A tryptophan, with the largest ring system of any amino acid, sits on a strand within the binding site of the target, a CarD-like/TRCF RNAP-interacting domain-containing protein from Chloroflexota. The site also includes aliphatic, polar and charged side chains, and the binder is a nanobody.

Target sequence: MLASLPAFTEGDWIVHRQYGIGQIKKREEKTISGRCEEYYRVQTPDSVVWLPVNKLDQSWFRPIATPTDFHEAINILQKPPNQMDANFMNRKDRINRVQTENSIPAIAQLIRDLCGRRSHKSLSDTEQRALRHLTERFIAEWSVSTNIDISMARNQFNGFINGTQRQLIN

Starting nanobody: EVQLVESGGGLVQAGGSLGLSCSASGLTISFRSMGWYRQAPGKQREFVARINLKGRPTYADTVKGRFTISRDNAKNTVYLQMNSLKPEDTAVYYCSSESLTGDEYWGQGTLVTVSS

Predicted structure:
Amino acid sequence: MLASLPAFTEGDWIVHRQYGIGQIKKREEKTISGRCEEYYRVQTPDSVVWLPVNKLDQSWFRPIATPTDFHEAINILQKPPNQMDANFMNRKDRINRVQTENSIPAIAQLIRDLCGRRSHKSLSDTEQRALRHLTERFIAEWSVSTNIDISMARNQFNGFINGTQRQLIN
Amino acid sequence: EVQLVESGGGLVQAGGSLGLSCSASGLTISFRSMGWYRQAPGKQREFVARINLKGRPTYADTVKGRFTISRDNAKNTVYLQMNSLKPEDTAVYYCSSESLTGDEYWGQGTLVTVSS
Repeated sequence: MLASLPAFTEGDWIVHRQYGIGQIKKREEKTISGRCEEYYRVQTPDSVVWLPVNKLDQSWFRPIATPTDFHEAINILQKPPNQMDANFMNRKDRINRVQTENSIPAIAQLIRDLCGRRSHKSLSDTEQRALRHLTERFIAEWSVSTNIDISMARNQFNGFINGTQRQLIN
Repeated sequence: EVQLVESGGGLVQAGGSLGLSCSASGLTISFRSMGWYRQAPGKQREFVARINLKGRPTYADTVKGRFTISRDNAKNTVYLQMNSLKPEDTAVYYCSSESLTGDEYWGQGTLVTVSS
């Protein structure tokens, strides 16, 4: 059966496409425009957001990826990078799709390929910001998912990137 | 303005116990790794304990089994329970905070003196 998002409970971790990693703090009723509905109150690093329990738009958030998902994603990071499209607009389109999809495998593939491109070419400002943003999101989610210290996750991540394909070409 | 304020320091006899707390303002500790470090006069600051955002603690070998770090995110506070204190535990104890992106903040410290 095609899986729907599971019901979340207090303490569960999620990732919002816009707000990033968050934790469910409470399930509570709110009355908006005369309608009483249930919401998840979600704590994010920068704010508190309320997300409808009825999952009006599942495309905006997902459960935190599992340790098994990250094991597979680490394997992706360690493979040789694929050559990215020569056309900047196609590379920008890929960046947008990956950020919208918000899946760990797609993020890992794009990080790997951007790092590979950086070894041979200058990245645009758009590509540099995307690489930095996706890397930060990957490391943070990985740290939370596998319950390892953020500094350790960051060091291991850098080791994977440097150990497989990072070469200075200048 | 971000502040980490330690409290609970004082004088205690060897073998005794002391509880430290660190209250944060201007940031929410929920998504931060929180820790304790200490510095004795004339020595380098050394790691004591850390607790990640999911509540997993890590301790320096010199304090394992004697010290317990905990966090209360609702009170925006982290604690260090110190038992079986020794004169070599005498130091200024500092609270630390690290975000998921690596930003760090430090408290001003609280003095713990353990007399023999």

Numbering runs sequentially along each chain and follows no antibody scheme. All structures and outcomes here are a model's predictions, untested by experiment.

At the start, the binder's Phe31 in CDR1 and Leu53 and Lys54 in CDR2 gather around that tryptophan, Trp13. Polar residues of CDR2 meet the target's Asn147 and Asp149, while CDR3 reaches its helical residues Ala140, Ile150 and Arg154.

The first design changes the binder's Arg56 to Gln in CDR2 and is predicted to stabilize the complex. Arginine lies against the target's Asn147 and hydrogen bonds to its backbone, whereas glutamine keeps only the packing. Elsewhere, the binder's Lys54 loses a hydrogen bond to the backbone of target Val144. The binder's Glu98 trades its salt bridge with target Arg154 for a hydrogen bond to Ser151 and comes close to Asp149. These mixed changes do not readily explain the gain. Gln56 is carried forward in the running best.

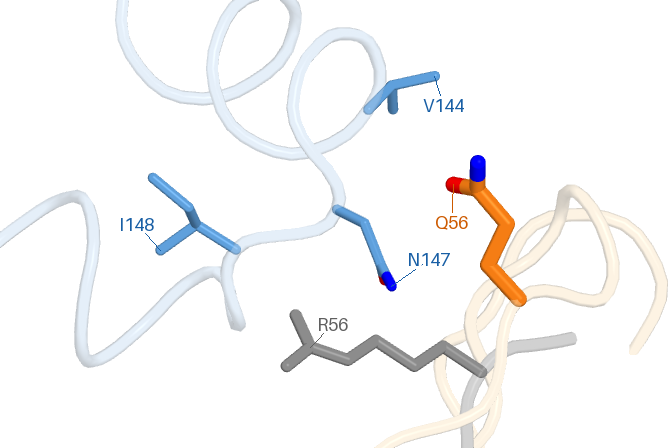
Arg56 to Gln, with the old side chain in gray, the new one in orange and target Val144, Asn147 and Ile148 in blue. Here and below, any dashes link polar atoms that lie close in one sampled model; only those that persist from model to model count as bonds in the text.

Changing Leu53 to Tyr in CDR2 makes the nanobody far less likely to bind, by the model. Leucine rests against the target's Trp13 and Val144, and with tyrosine the binder cannot be placed reliably. The long, rigid phenol probably fits poorly where a compact branched chain sat.

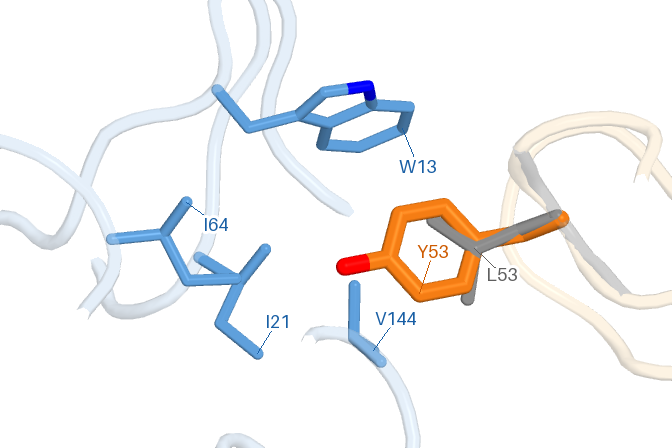
Leu53 to Tyr, overlaid on the earlier pose, with target Trp13, Ile21, Ile64 and Val144.

In CDR3, Gly102 to Asp is predicted to destabilize the complex severely. Glycine only grazes the target's Arg154, and although an acid might be expected to pair with that arginine, no dependable binding geometry emerges. The loop may need glycine's small size or backbone freedom.

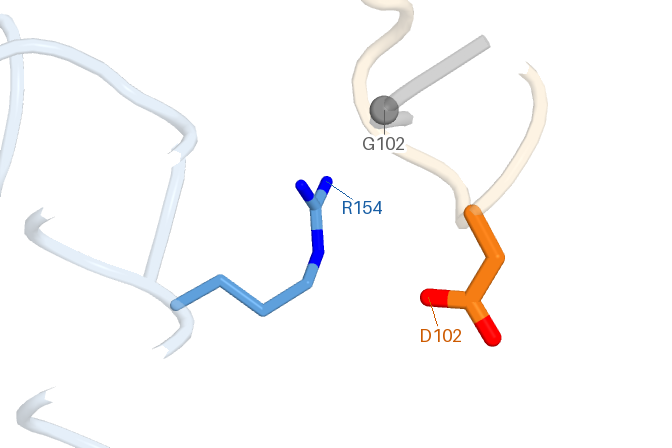
Gly102 to Asp beside target Arg154.

The next design takes Glu98 to Gln, also in CDR3, and is predicted to stabilize the complex greatly. Both side chains lie against the target's Ile150 and hydrogen bond to Ser151, but glutamate also holds a negative charge near the target's Asp149. The neutral amide has nearly the same shape, so the likely benefit is relief of repulsion with the useful contacts intact. Gln98 joins Gln56 in the running best.

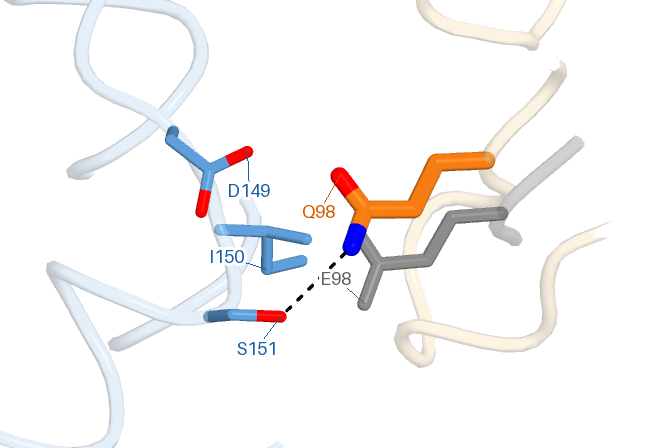
Glu98 to Gln with target Asp149, Ile150 and Ser151.

With Gln98 to Tyr at the same position, the model finds binding much less likely. Glutamine's contacts with target Ile150 and Ser151 give way to an uncertain placement of the binder. A bulky ring presumably cannot reproduce the amide's hydrogen bonding geometry.

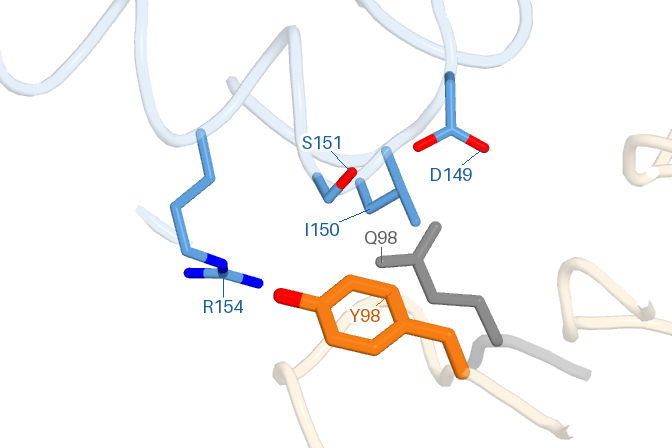
Gln98 to Tyr with target Asp149, Ile150, Ser151 and Arg154.

Editing Leu100 to Tyr in CDR3 strongly destabilizes the predicted complex. In the running best, leucine nestles against the target's Ile21 and Ala140, while the tyrosine design has no trustworthy pose. This nonpolar patch may lack room for the ring or a partner for its hydroxyl.

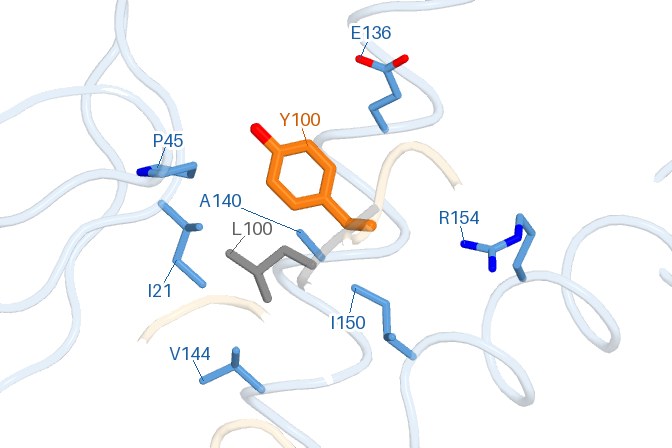
Leu100 to Tyr among target residues including Ile21, Ala140 and Ile150.

In CDR1, Phe31 to Tyr leaves the design far less likely to bind, by the model. Phenylalanine is surrounded by the target's Trp13, Ile21, Gly22, Gln43, Thr44 and Pro45. Adding just a hydroxyl leaves the binder's position unresolved, which suggests a snug fit in which an extra polar atom clashes or sheds water without compensation.

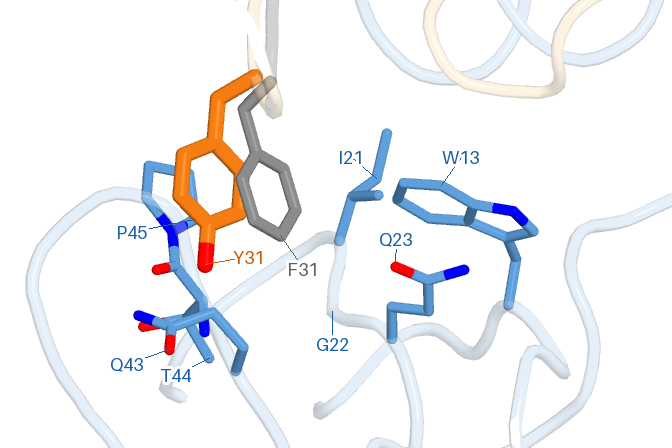
Phe31 to Tyr, overlaid on the earlier pose, with target residues including Trp13, Ile21, Gln43 and Pro45.

Shortening Gln56 to Asn in CDR2 is predicted to destabilize the complex markedly. Glutamine by now only brushes the target's Val144 and Asn147, and asparagine sits against Asn147. The contacts do not explain so large a loss.

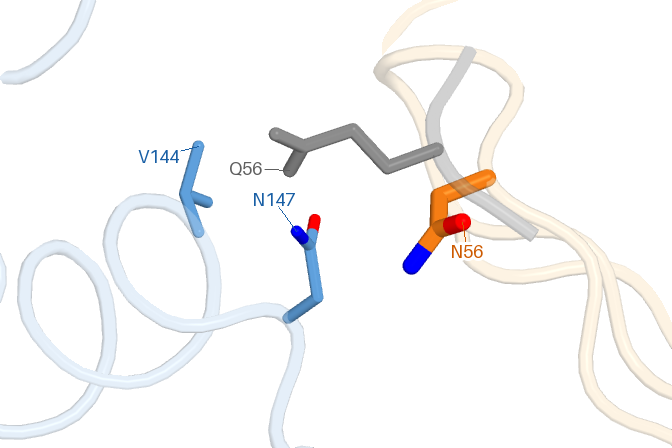
Gln56 to Asn beside target Val144 and Asn147.

Another design changes Ser99 to Phe in CDR3, and its modelled likelihood of binding falls sharply. Serine makes only glancing contact with the target's Ile150, and phenylalanine yields no reliable arrangement of the two chains. A large ring here may displace the binder's neighbouring Gln98 and Leu100.

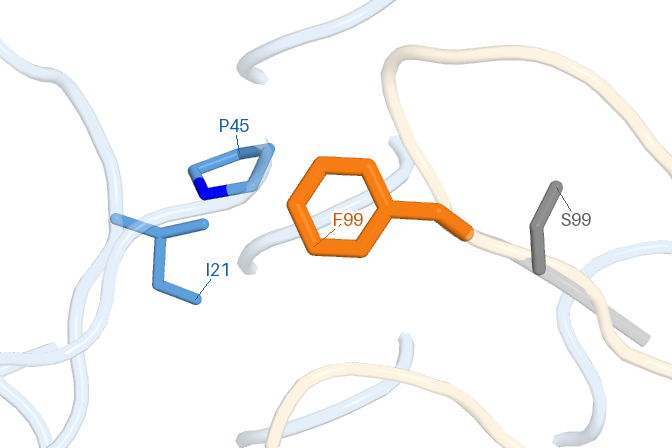
Ser99 to Phe with target Ile21 and Pro45.

Back in CDR2, Leu53 to Phe is predicted to destabilize the complex greatly. Leucine's fit against target Trp13 and Val144 is again replaced by an uncertain pose. Since phenylalanine fares like tyrosine, ring size or shape is a likelier cause than the hydroxyl.

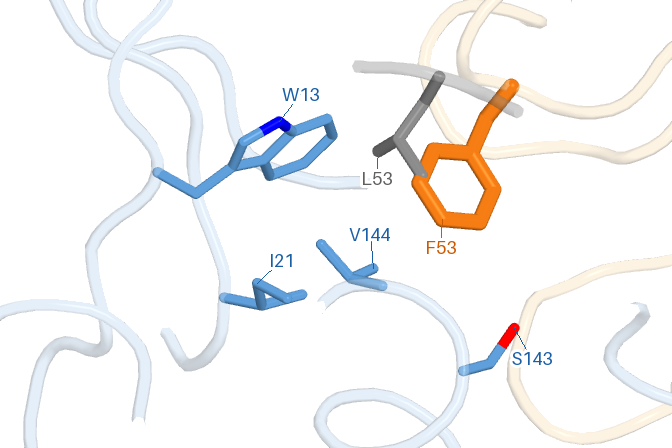
Leu53 to Phe with target Trp13, Ile21, Ser143 and Val144.

Taking Gly102 to Leu in CDR3 makes binding much less likely in the model. Glycine now lightly touches the target's Ile150, but leucine produces no credible docking in which to extend that contact. An acidic and a hydrophobic replacement both fare badly, supporting the idea that this position needs smallness or flexibility.

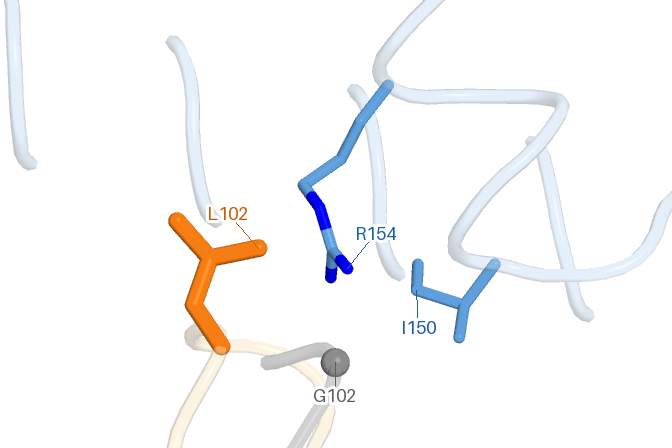
Gly102 to Leu beside target Ile150 and Arg154.

The edit of Phe31 to Asp in CDR1 brings a large predicted destabilization. The ring that spans target Trp13, Ile21 and Pro45 is gone, and the model cannot settle on a pose. A short carboxylate covers little surface and is costly to bury. Together with the tyrosine result, this points to a need for a closely fitting nonpolar group.

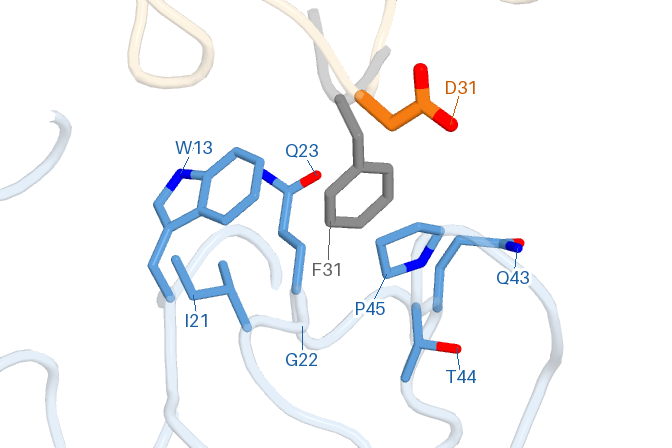
Phe31 to Asp, overlaid on the earlier pose, with target residues including Trp13, Ile21, Gln43 and Pro45.

Changing Gln98 to Met in CDR3 gives a design that is far less likely to bind, by the model. Methionine is similar in length and still lies against the target's Ile150, but the hydrogen bond to Ser151 disappears. Packing alone therefore seems insufficient here.

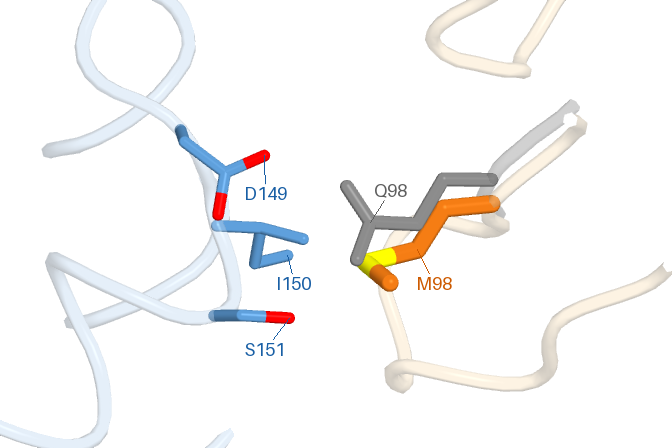
Gln98 to Met with target Asp149, Ile150 and Ser151.

In CDR2, Lys54 to Leu is predicted to stabilize the complex. Lysine lies along the target's Trp13 and Val144, and leucine keeps both contacts while also reaching Ile64. A branched hydrocarbon plausibly suits this nonpolar surface better than a chain ending in a charge. Nearby, the binder's Arg50 gives up its salt bridge with target Asp149, instead hydrogen bonding to the backbone of Asn147 and resting on Ile148. The binder's Asn52 also gains a hydrogen bond to the backbone of target Val144. Leu54 enters the running best.

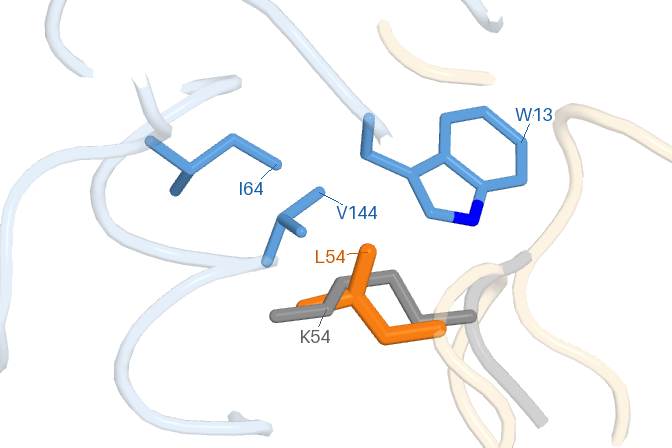
Lys54 to Leu with target Trp13, Ile64 and Val144.

On this background, Gln98 to Tyr is tried again and is predicted to destabilize the complex. Glutamine now hydrogen bonds to the target's Asp149 and Ser151 and to the backbone of Ile150, besides packing against Ile150. Tyrosine can be placed this time but retains only the packing, so the missing hydrogen bonds probably account for the loss.

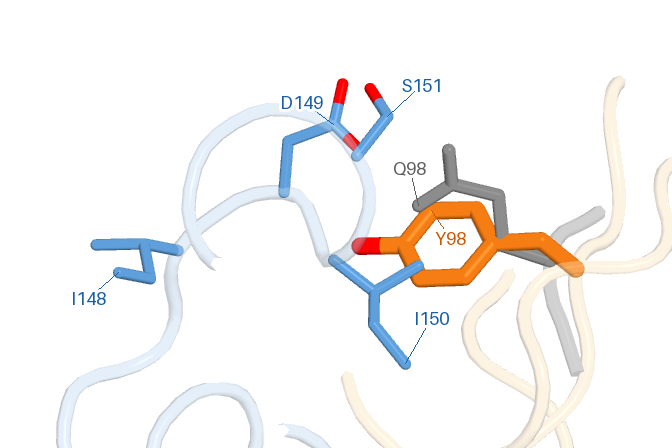
Gln98 to Tyr with target Ile148, Asp149, Ile150 and Ser151.

Editing Thr58 to Asn in CDR2 leaves the nanobody about as likely to bind, by the model. Threonine hydrogen bonds to the target's Asn147, and asparagine bonds to that residue's backbone, apparently an even exchange. The running best keeps Thr58.

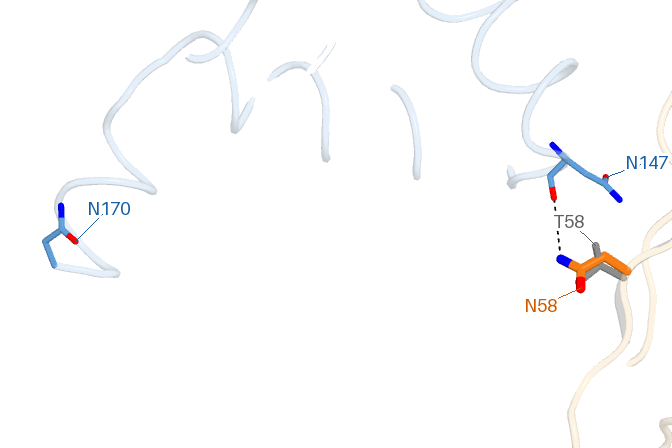
Thr58 to Asn with target Asn147 and Asn170.

The best design overall combines Lys54 to Leu, Arg56 to Gln and Glu98 to Gln. By the model it is far more likely to bind than the starting nanobody, and its interface is predicted with confidence.

Final nanobody: EVQLVESGGGLVQAGGSLGLSCSASGLTISFRSMGWYRQAPGKQREFVARINLLGQPTYADTVKGRFTISRDNAKNTVYLQMNSLKPEDTAVYYCSSQSLTGDEYWGQGTLVTVSS

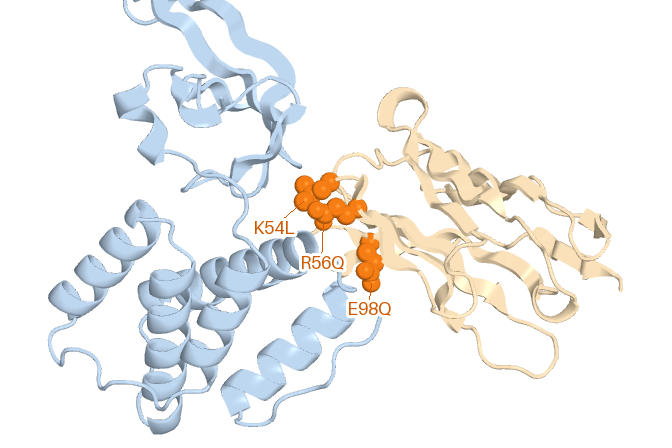
The whole final complex, with the target in pale blue, the binder in pale orange and the side chains that differ from the start as orange spheres.

Against this target, the predictions favor a closely fitted nonpolar cluster around Trp13, made by the binder's Phe31, Leu53 and Leu54, with binder Leu100 covering target Ile21 and Ala140. At binder position 98 they favor a neutral amide that can hydrogen bond along target Asp149 to Ser151, over an acid, a methionine or a ring. Polar CDR2 residues engage the target's Asn147, with glutamine preferred at binder position 56 and either threonine or asparagine acceptable at 58. In the binder, the predictions argue against aromatic rings at 53, 99 and 100, a hydroxyl or negative charge at 31, and a larger residue in place of Gly102.